Mutations in a minibinder designed against ribosomal RNA large subunit methyltransferase H

The starting design was a 64-residue minibinder that laid two helices, joined by an acidic loop, against ribosomal RNA large subunit methyltransferase H from a Rickettsiales bacterium. Binding was never measured; all structures and effects described here were computed predictions.

Target sequence: MKLKIISIGKFSRDCPYSRIFQEYKKRISNISLIEIRSLNSKNKLSLDEKKNYEKKIIFQHFKDQERIIVLDRKGKDFSSIELSNFFQKQMLNSIQDIIFIIGGPDGLADSFFKDFESISFGKNTWPHLLIRVMLIEQIYRSLQIIEGHPYHK

Starting design: SMTEEEIEEVFREELAAIYAAAGLDDDDSGDEDDEEEGEDQVILDQRIVDAYRRYRARLEALAQ

A model of the two together, with the target as the first chain:
Amino acid sequence: MKLKIISIGKFSRDCPYSRIFQEYKKRISNISLIEIRSLNSKNKLSLDEKKNYEKKIIFQHFKDQERIIVLDRKGKDFSSIELSNFFQKQMLNSIQDIIFIIGGPDGLADSFFKDFESISFGKNTWPHLLIRVMLIEQIYRSLQIIEGHPYHK
Amino acid sequence: SMTEEEIEEVFREELAAIYAAAGLDDDDSGDEDDEEEGEDQVILDQRIVDAYRRYRARLEALAQ
Repeated sequence: MKLKIISIGKFSRDCPYSRIFQEYKKRISNISLIEIRSLNSKNKLSLDEKKNYEKKIIFQHFKDQERIIVLDRKGKDFSSIELSNFFQKQMLNSIQDIIFIIGGPDGLADSFFKDFESISFGKNTWPHLLIRVMLIEQIYRSLQIIEGHPYHK
Repeated sequence: SMTEEEIEEVFREELAAIYAAAGLDDDDSGDEDDEEEGEDQVILDQRIVDAYRRYRARLEALAQ
């Protein structure tokens, strides 16, 4: 099972969010981060055109038969415990590769929420770049729990 | 001992205090452009990461 995080926007050079993200990433053997440049350049594209461009680039990273999970405030609201249970279930029962998608500050094209299962890190607005850190930490925790219980598979 | 909801509320209060001390009203949108972060943004981001580490440590202590 390979894990992929696709996120709109890039970490700034050597920022604190990137440092903590990398601490978790190096502890997970089959995970990659794909950062897609945001087109928030001034006066170039409408919001809808930007989201459609982002959608096209995101879809280029799909192969067949992946489990696609969208992280967005519009998704199903989960507590920390509920998120842990959700992630364990996806990883324990799946031989499919999993792709997690995180939109930029303006969100994702609306079609993502019609086509894919969507989850949220609770009812609160978190700092956007922190969402990536929260995600990879939950992935790491879920894998550690599964590895501690090898007979559950 | 604190509940998970109380631990989350402490984290939210720490975030609000961090933003208030920095004088920011905006959502943290992160760096979406090629612009380099200033020293003040790096300090703000480090304070947020530090608060997150405390939040995680408290949650892990609760699970024991």

On the binder's first helix, Glu4 hydrogen-bonded to the target backbone at Ser80 and Ile81, Glu8 and Arg12 met target Asn124, and Phe11 and Leu15 rested on target Trp126. The second helix ran across target Pro16, Tyr17 and Ile20, and set binder Tyr52 against a hydrophobic patch of target Ile20, Leu130, Val133 and Met134. Binder Arg53 and Arg56 formed salt bridges with target Glu23 and Glu137, respectively. Each step was compared with the parent sequence, the best design up to that point.

Step 1. Introducing E36L, Y52M and Y55I gave a decline in predicted binding. In the parent binder, Tyr52 covered the hydrophobic patch, Tyr55 grazed target Ser80, and Glu36 in the loop had no lasting contact. The variant could not be placed reliably and was dropped. Loss of the aromatic ring at position 52 was a plausible cause, although the mutations were not separated.

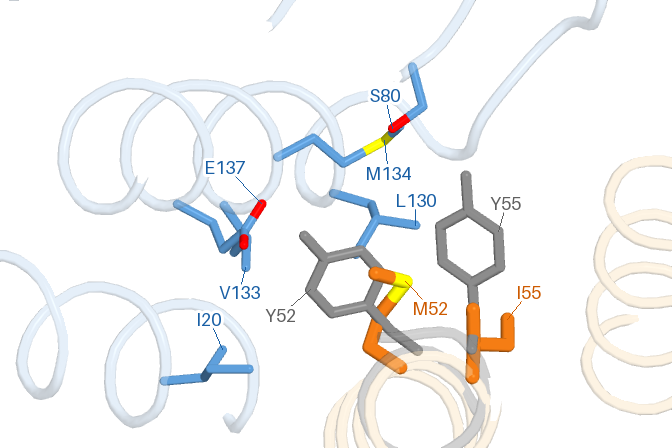
Y52M and Y55I overlaid on the parent pose near target Ile20, Ser80, Leu130, Val133 and Met134, with old side chains in gray, new ones in orange and target residues in blue. Here and below, any dashes link polar atoms that lie close in one sampled model; the description keeps to bonds found in a majority of the models.

Step 2. D45W, V49Y and Y52V on the binder sent predicted binding far down relative to the parent sequence. Binder Asp45 and Val49 had lain against target Pro16 and Tyr17, with Val49 also reaching target Ile20. No dependable pose emerged. Large rings may have crowded this surface, while valine at position 52 was probably too short to span the hydrophobic patch.

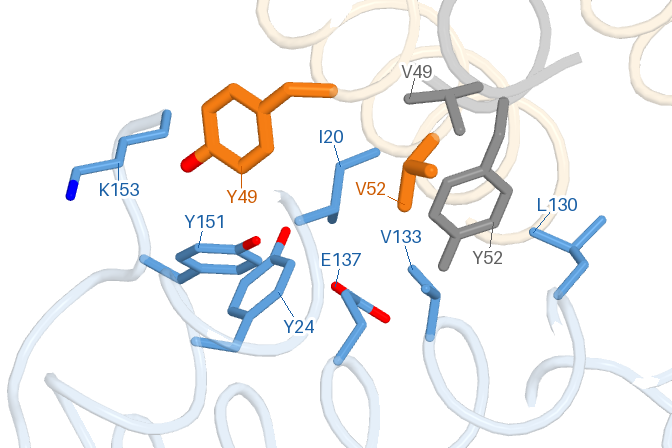
Y52V and V49Y with target Ile20, Tyr24, Leu130, Val133 and Glu137.

Step 3. For the E8Q, R12E and Y19W variant, predicted affinity fell relative to the parent sequence. Binder Gln8 hydrogen-bonded to target Ser80 in place of Asn124, while binder Glu12 bonded to target Asn124 and touched Trp126. Binder Trp19, like the tyrosine before it, only brushed target Pro127. The pose shifted and binder Glu4 lost its bond to the backbone of target Ile81, which may have offset the new contacts.

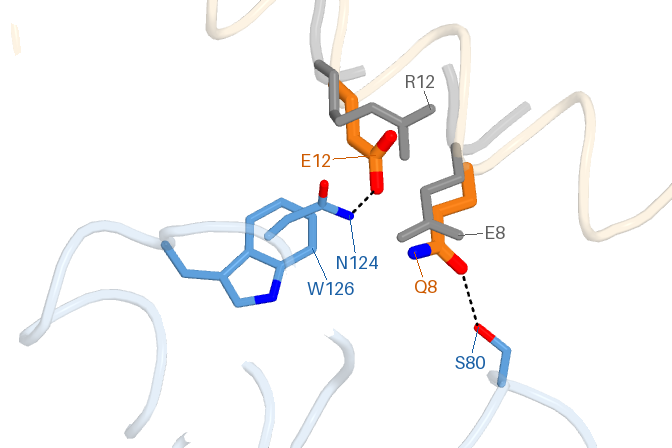
R12E and E8Q with target Ser80, Asn124 and Trp126.

Step 4. Introducing D45E and R56H produced a steep decline in predicted binding. Binder Asp45 had sat on target Pro16 and Tyr17, and binder Arg56 had both lain along target Glu137 and paired with its charge. The variant had no well-defined placement, and neither mutation could be singled out.

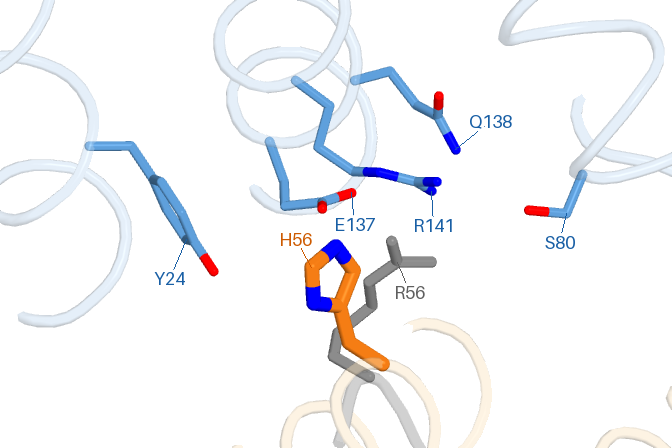
R56H overlaid on the parent pose, with target Tyr24, Glu137, Gln138 and Arg141.

Step 5. With R12Y and Y19H on the binder, modelled binding was sharply down against the parent sequence. Binder Arg12 had leaned on target Asn124, and binder Tyr19 had lightly touched target Pro127. The variant yielded no trustworthy pose, and these modest contacts did not explain so large a loss.

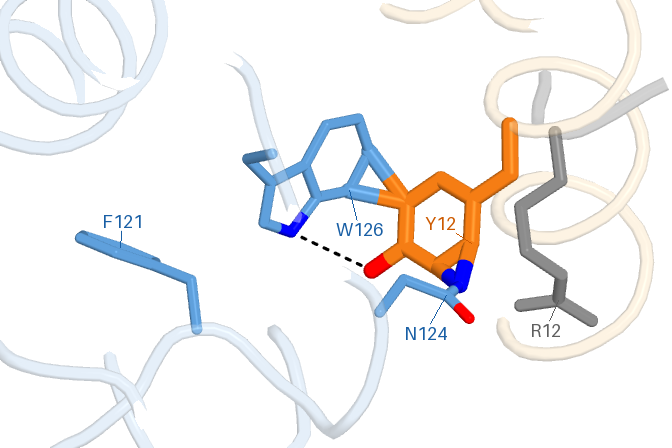
R12Y with target Phe121, Asn124 and Trp126.

Step 6. For the D28L variant, computed affinity fell far below that of the parent sequence. Binder Asp28 lay in the loop without a persistent target partner, so the contacts explained neither the drop nor the lack of a clear pose. An effect on the loop's conformation was one possibility.

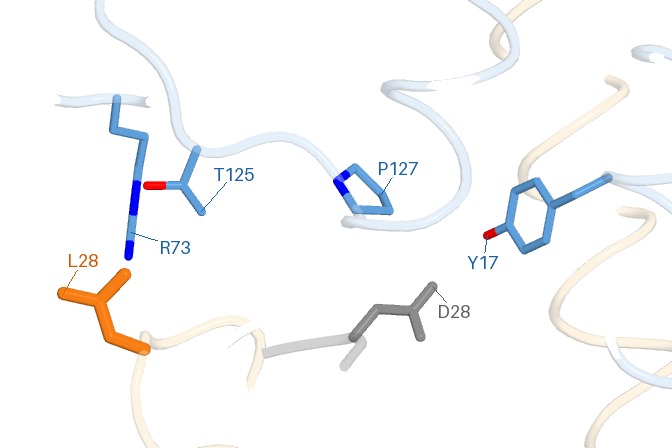
D28L overlaid on the parent pose, with target Tyr17, Arg73, Thr125 and Pro127.

Step 7. Introducing R56G brought a large decline in predicted binding. The mutation removed the binder side chain that had packed and paired with target Glu137, and no reliable complex was predicted. Glycine also tends to destabilize helices, so the result did not establish that the salt bridge itself was needed.

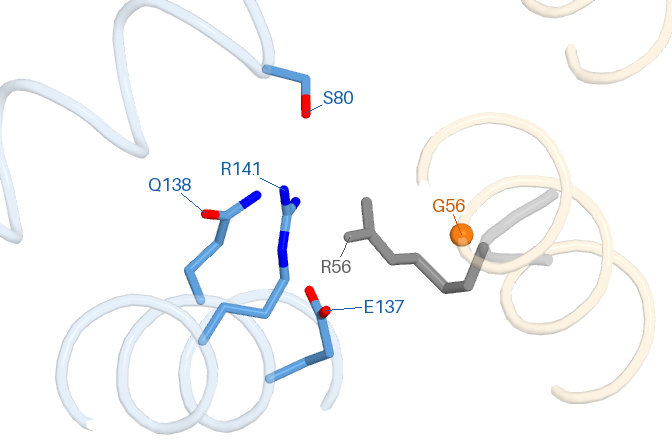
R56G overlaid on the parent pose, with target Ser80, Glu137, Gln138 and Arg141.

Step 8. R12L and D28A on the binder took predicted binding far below the parent sequence. Leucine put a nonpolar side chain where binder Arg12 had met the amide of target Asn124, and the pose became uncertain. This was also another large loss on replacing binder Asp28, so either mutation could have been responsible.

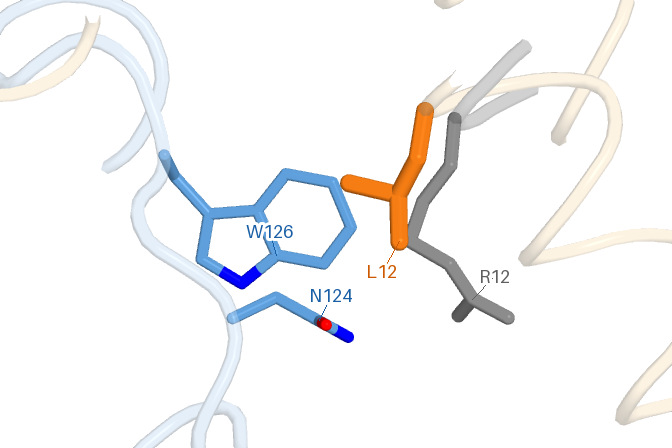
R12L with target Asn124 and Trp126.

Step 9. For the Y55P variant, expected affinity fell steeply. Binder Tyr55 had only skimmed target Ser80, yet the variant found no convincing placement. Proline lacks a backbone amide hydrogen and probably distorted the second helix between binder Tyr52 and Arg56, both of which faced the target.

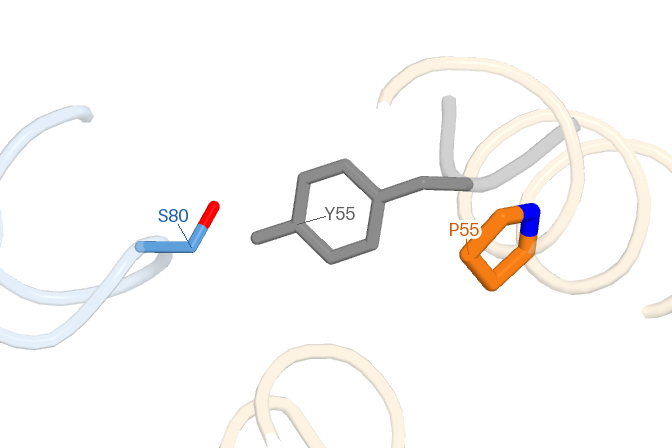
Y55P overlaid on the parent pose, with target Ser80.

Step 10. Introducing Q46A led to a decline in modelled binding. Binder Gln46 had rested against target Pro16, and the alanine variant had no settled pose. A methyl group may have been too short to maintain that contact. The starting design was still the parent sequence.

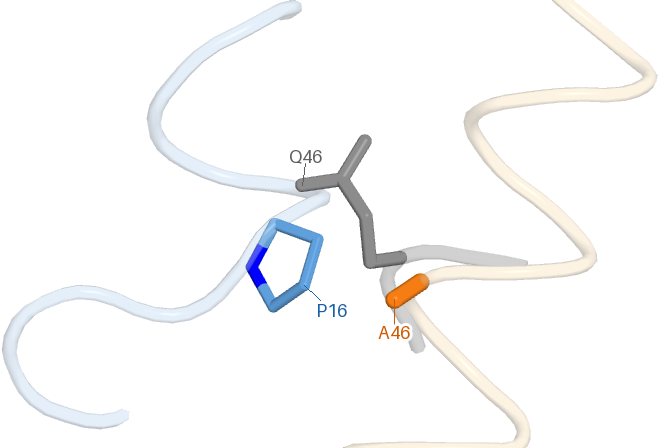
Q46A with target Pro16.

Step 11. R12H on the binder moved predicted binding up relative to the parent sequence. Binder Arg12 had contacted only target Asn124, whereas His12 reached target Trp126 as well. A compact, polar ring plausibly suited a site between an amide and an indole better than the glutamate, tyrosine or leucine tried earlier, though none of those was tested alone. The pose shifted, separating binder Glu4 from target Ile81 and binder Leu15 from target Trp126. R12H was carried forward.

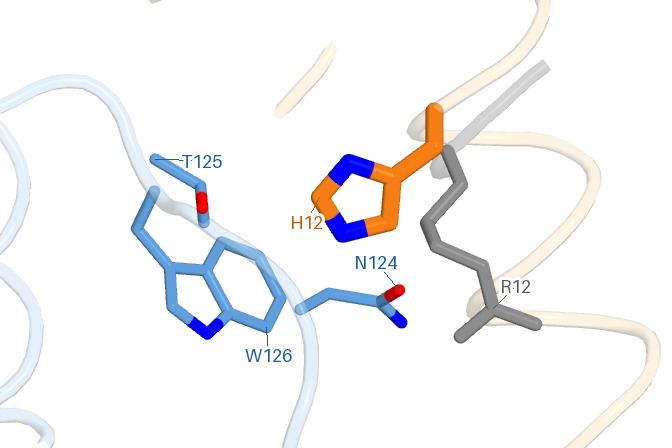
R12H with target Asn124, Thr125 and Trp126.

Step 12. For the S29F variant, predicted affinity fell sharply relative to the new parent sequence. Binder Ser29 was a loop residue with no regular hold on the target, and the variant could not be positioned with any certainty. The contacts offered no explanation.

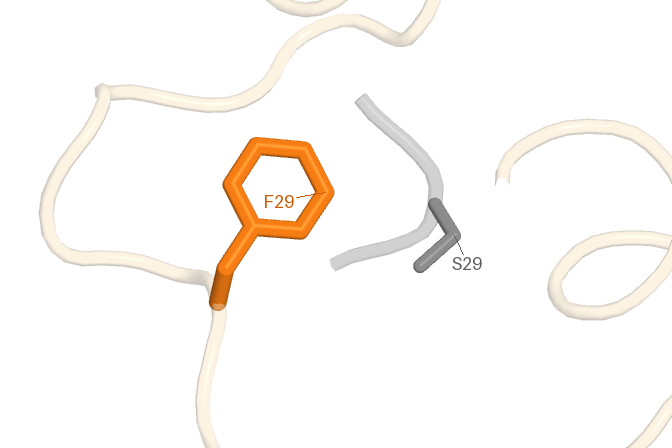
S29F overlaid on the parent pose, with no target residue near enough to be drawn.

Step 13. Introducing Q46E caused a large decline in computed binding. Glutamate is close in shape to binder Gln46, which had touched target Pro16, yet no dependable pose remained. The added charge may have been unfavorable in an already acidic binder. Together with step 10, this suggested a preference for a neutral side chain of some length.

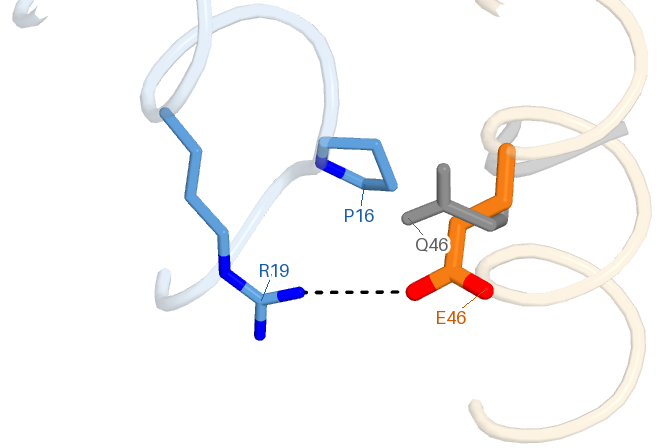
Q46E with target Pro16 and Arg19.

Step 14. With Y19V on the binder, predicted binding was far down against the parent sequence. Binder Tyr19 had made only glancing contact with target Pro127, too little to account for the loss of a clear pose. A small, beta-branched residue may have weakened the first helix or the binder's internal packing.

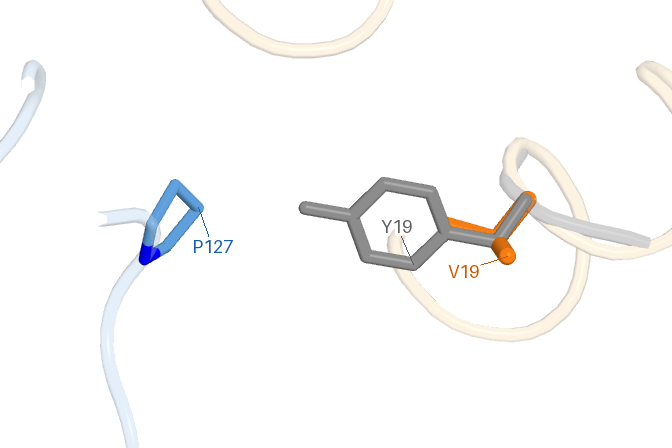
Y19V overlaid on the parent pose, with target Pro127.

Step 15. For the F11H and L15N variant, modelled affinity fell by a wide margin. In the parent sequence, binder Phe11 lay against target Trp126 and Leu130, and binder Leu15 against target Pro127. The variant had no reliable placement. Polar side chains probably matched this nonpolar surface poorly, although the share of each was unknown.

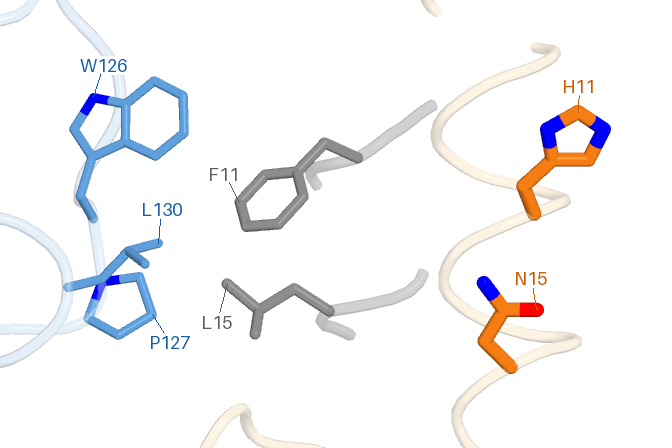
F11H and L15N overlaid on the parent pose, with target Trp126, Pro127 and Leu130.

Step 16. Introducing S29F and R56L gave an improvement in predicted binding. Binder Leu56 still lay against target Glu137, giving up the salt bridge but also removing a positive charge from beside target Arg141. Binder Phe29 made no lasting contact. Elsewhere, binder Leu15 regained target Trp126, and binder Gln46 hydrogen-bonded to target Arg19. Because S29F alone had been strongly unfavorable, the gain appeared to come from R56L, by itself or in combination. Unlike glycine, leucine could have relieved the repulsion while preserving both packing and helix. Both mutations were carried forward.

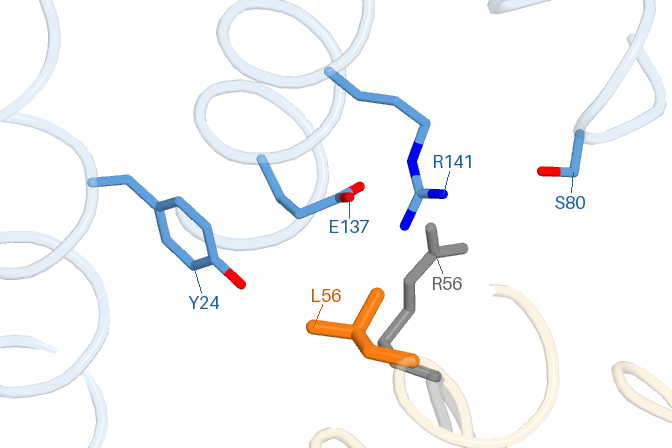
R56L with target Tyr24, Ser80, Glu137 and Arg141.

Step 17. E8K, D45Q and Y52F on the binder moved predicted binding up relative to the parent sequence. Binder Lys8 stayed on target Trp126 and exchanged a hydrogen bond to target Asn124 for a salt bridge with Asp77 and a bond to the Phe121 backbone. Binder Gln45 added target Cys15 to the contacts with Pro16 and Tyr17. Binder Phe52 kept target Ile20, Val133 and Met134, leaving Leu130 and reaching Glu137. As the pose shifted, binder Glu9 bonded to target Asn124, binder Phe11 reached target Met134, and binder His12 bonded to the backbone of target Thr125. Binder Gln46 lost its bond to target Arg19, and binder Ile48 left target Pro127. The new charge pair may have helped, but no mutation was isolated. All three were kept.

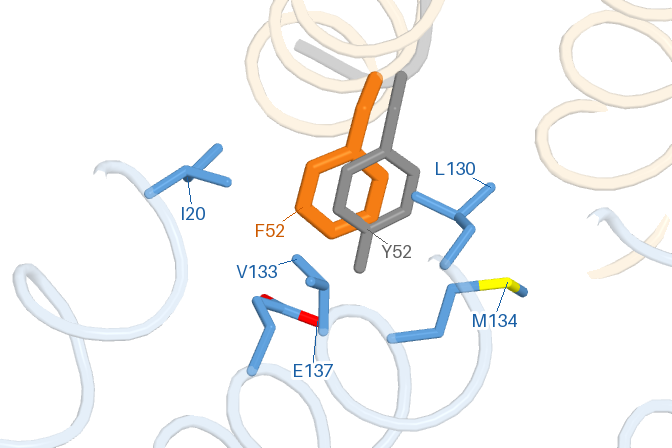
Y52F with target Ile20, Leu130, Val133, Met134 and Glu137.

The best design came from step 17 and carried E8K, R12H, S29F, D45Q, Y52F and R56L. It was predicted to bind far better than the starting design, with a well-defined interface. Its loop also met the target: binder Phe29 lay on target Thr125, Trp126 and Pro127, and binder Asp34, Glu35 and Glu37 met target Lys10, Arg37 and Ser12, respectively.

Final design: SMTEEEIKEVFHEELAAIYAAAGLDDDDFGDEDDEEEGEDQVILQQRIVDAFRRYLARLEALAQ

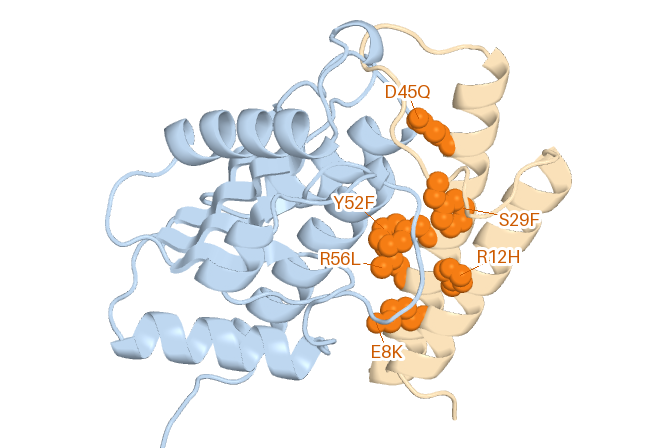
The whole final complex, with the target in pale blue, the binder in pale orange and side chains that differ from the start as orange spheres.

Overall, the predictions favored a binder that covered two adjoining nonpolar surfaces. Hydrophobic residues at binder positions 11 and 15 served target Trp126, Pro127 and Leu130, while Ile48, a compact Val49 and an aromatic ring at binder position 52 served target Pro16, Tyr17, Ile20, Val133 and Met134. Around this core, they favored histidine at binder position 12 beside target Asn124 and Trp126, and glutamine at position 46 against target Pro16. Combined mutations also supported leucine at position 56 near target Glu137 and Arg141, lysine at position 8 facing target Asp77, and glutamine at position 45. The predictions disfavored glycine or proline in the second helix and, on less direct evidence, polar residues at positions 11 and 15, large rings at 45 and 49, and loss of the ring at 52. They also favored leaving binder Tyr19 and Asp28 in place, even though these made little or no contact with the target.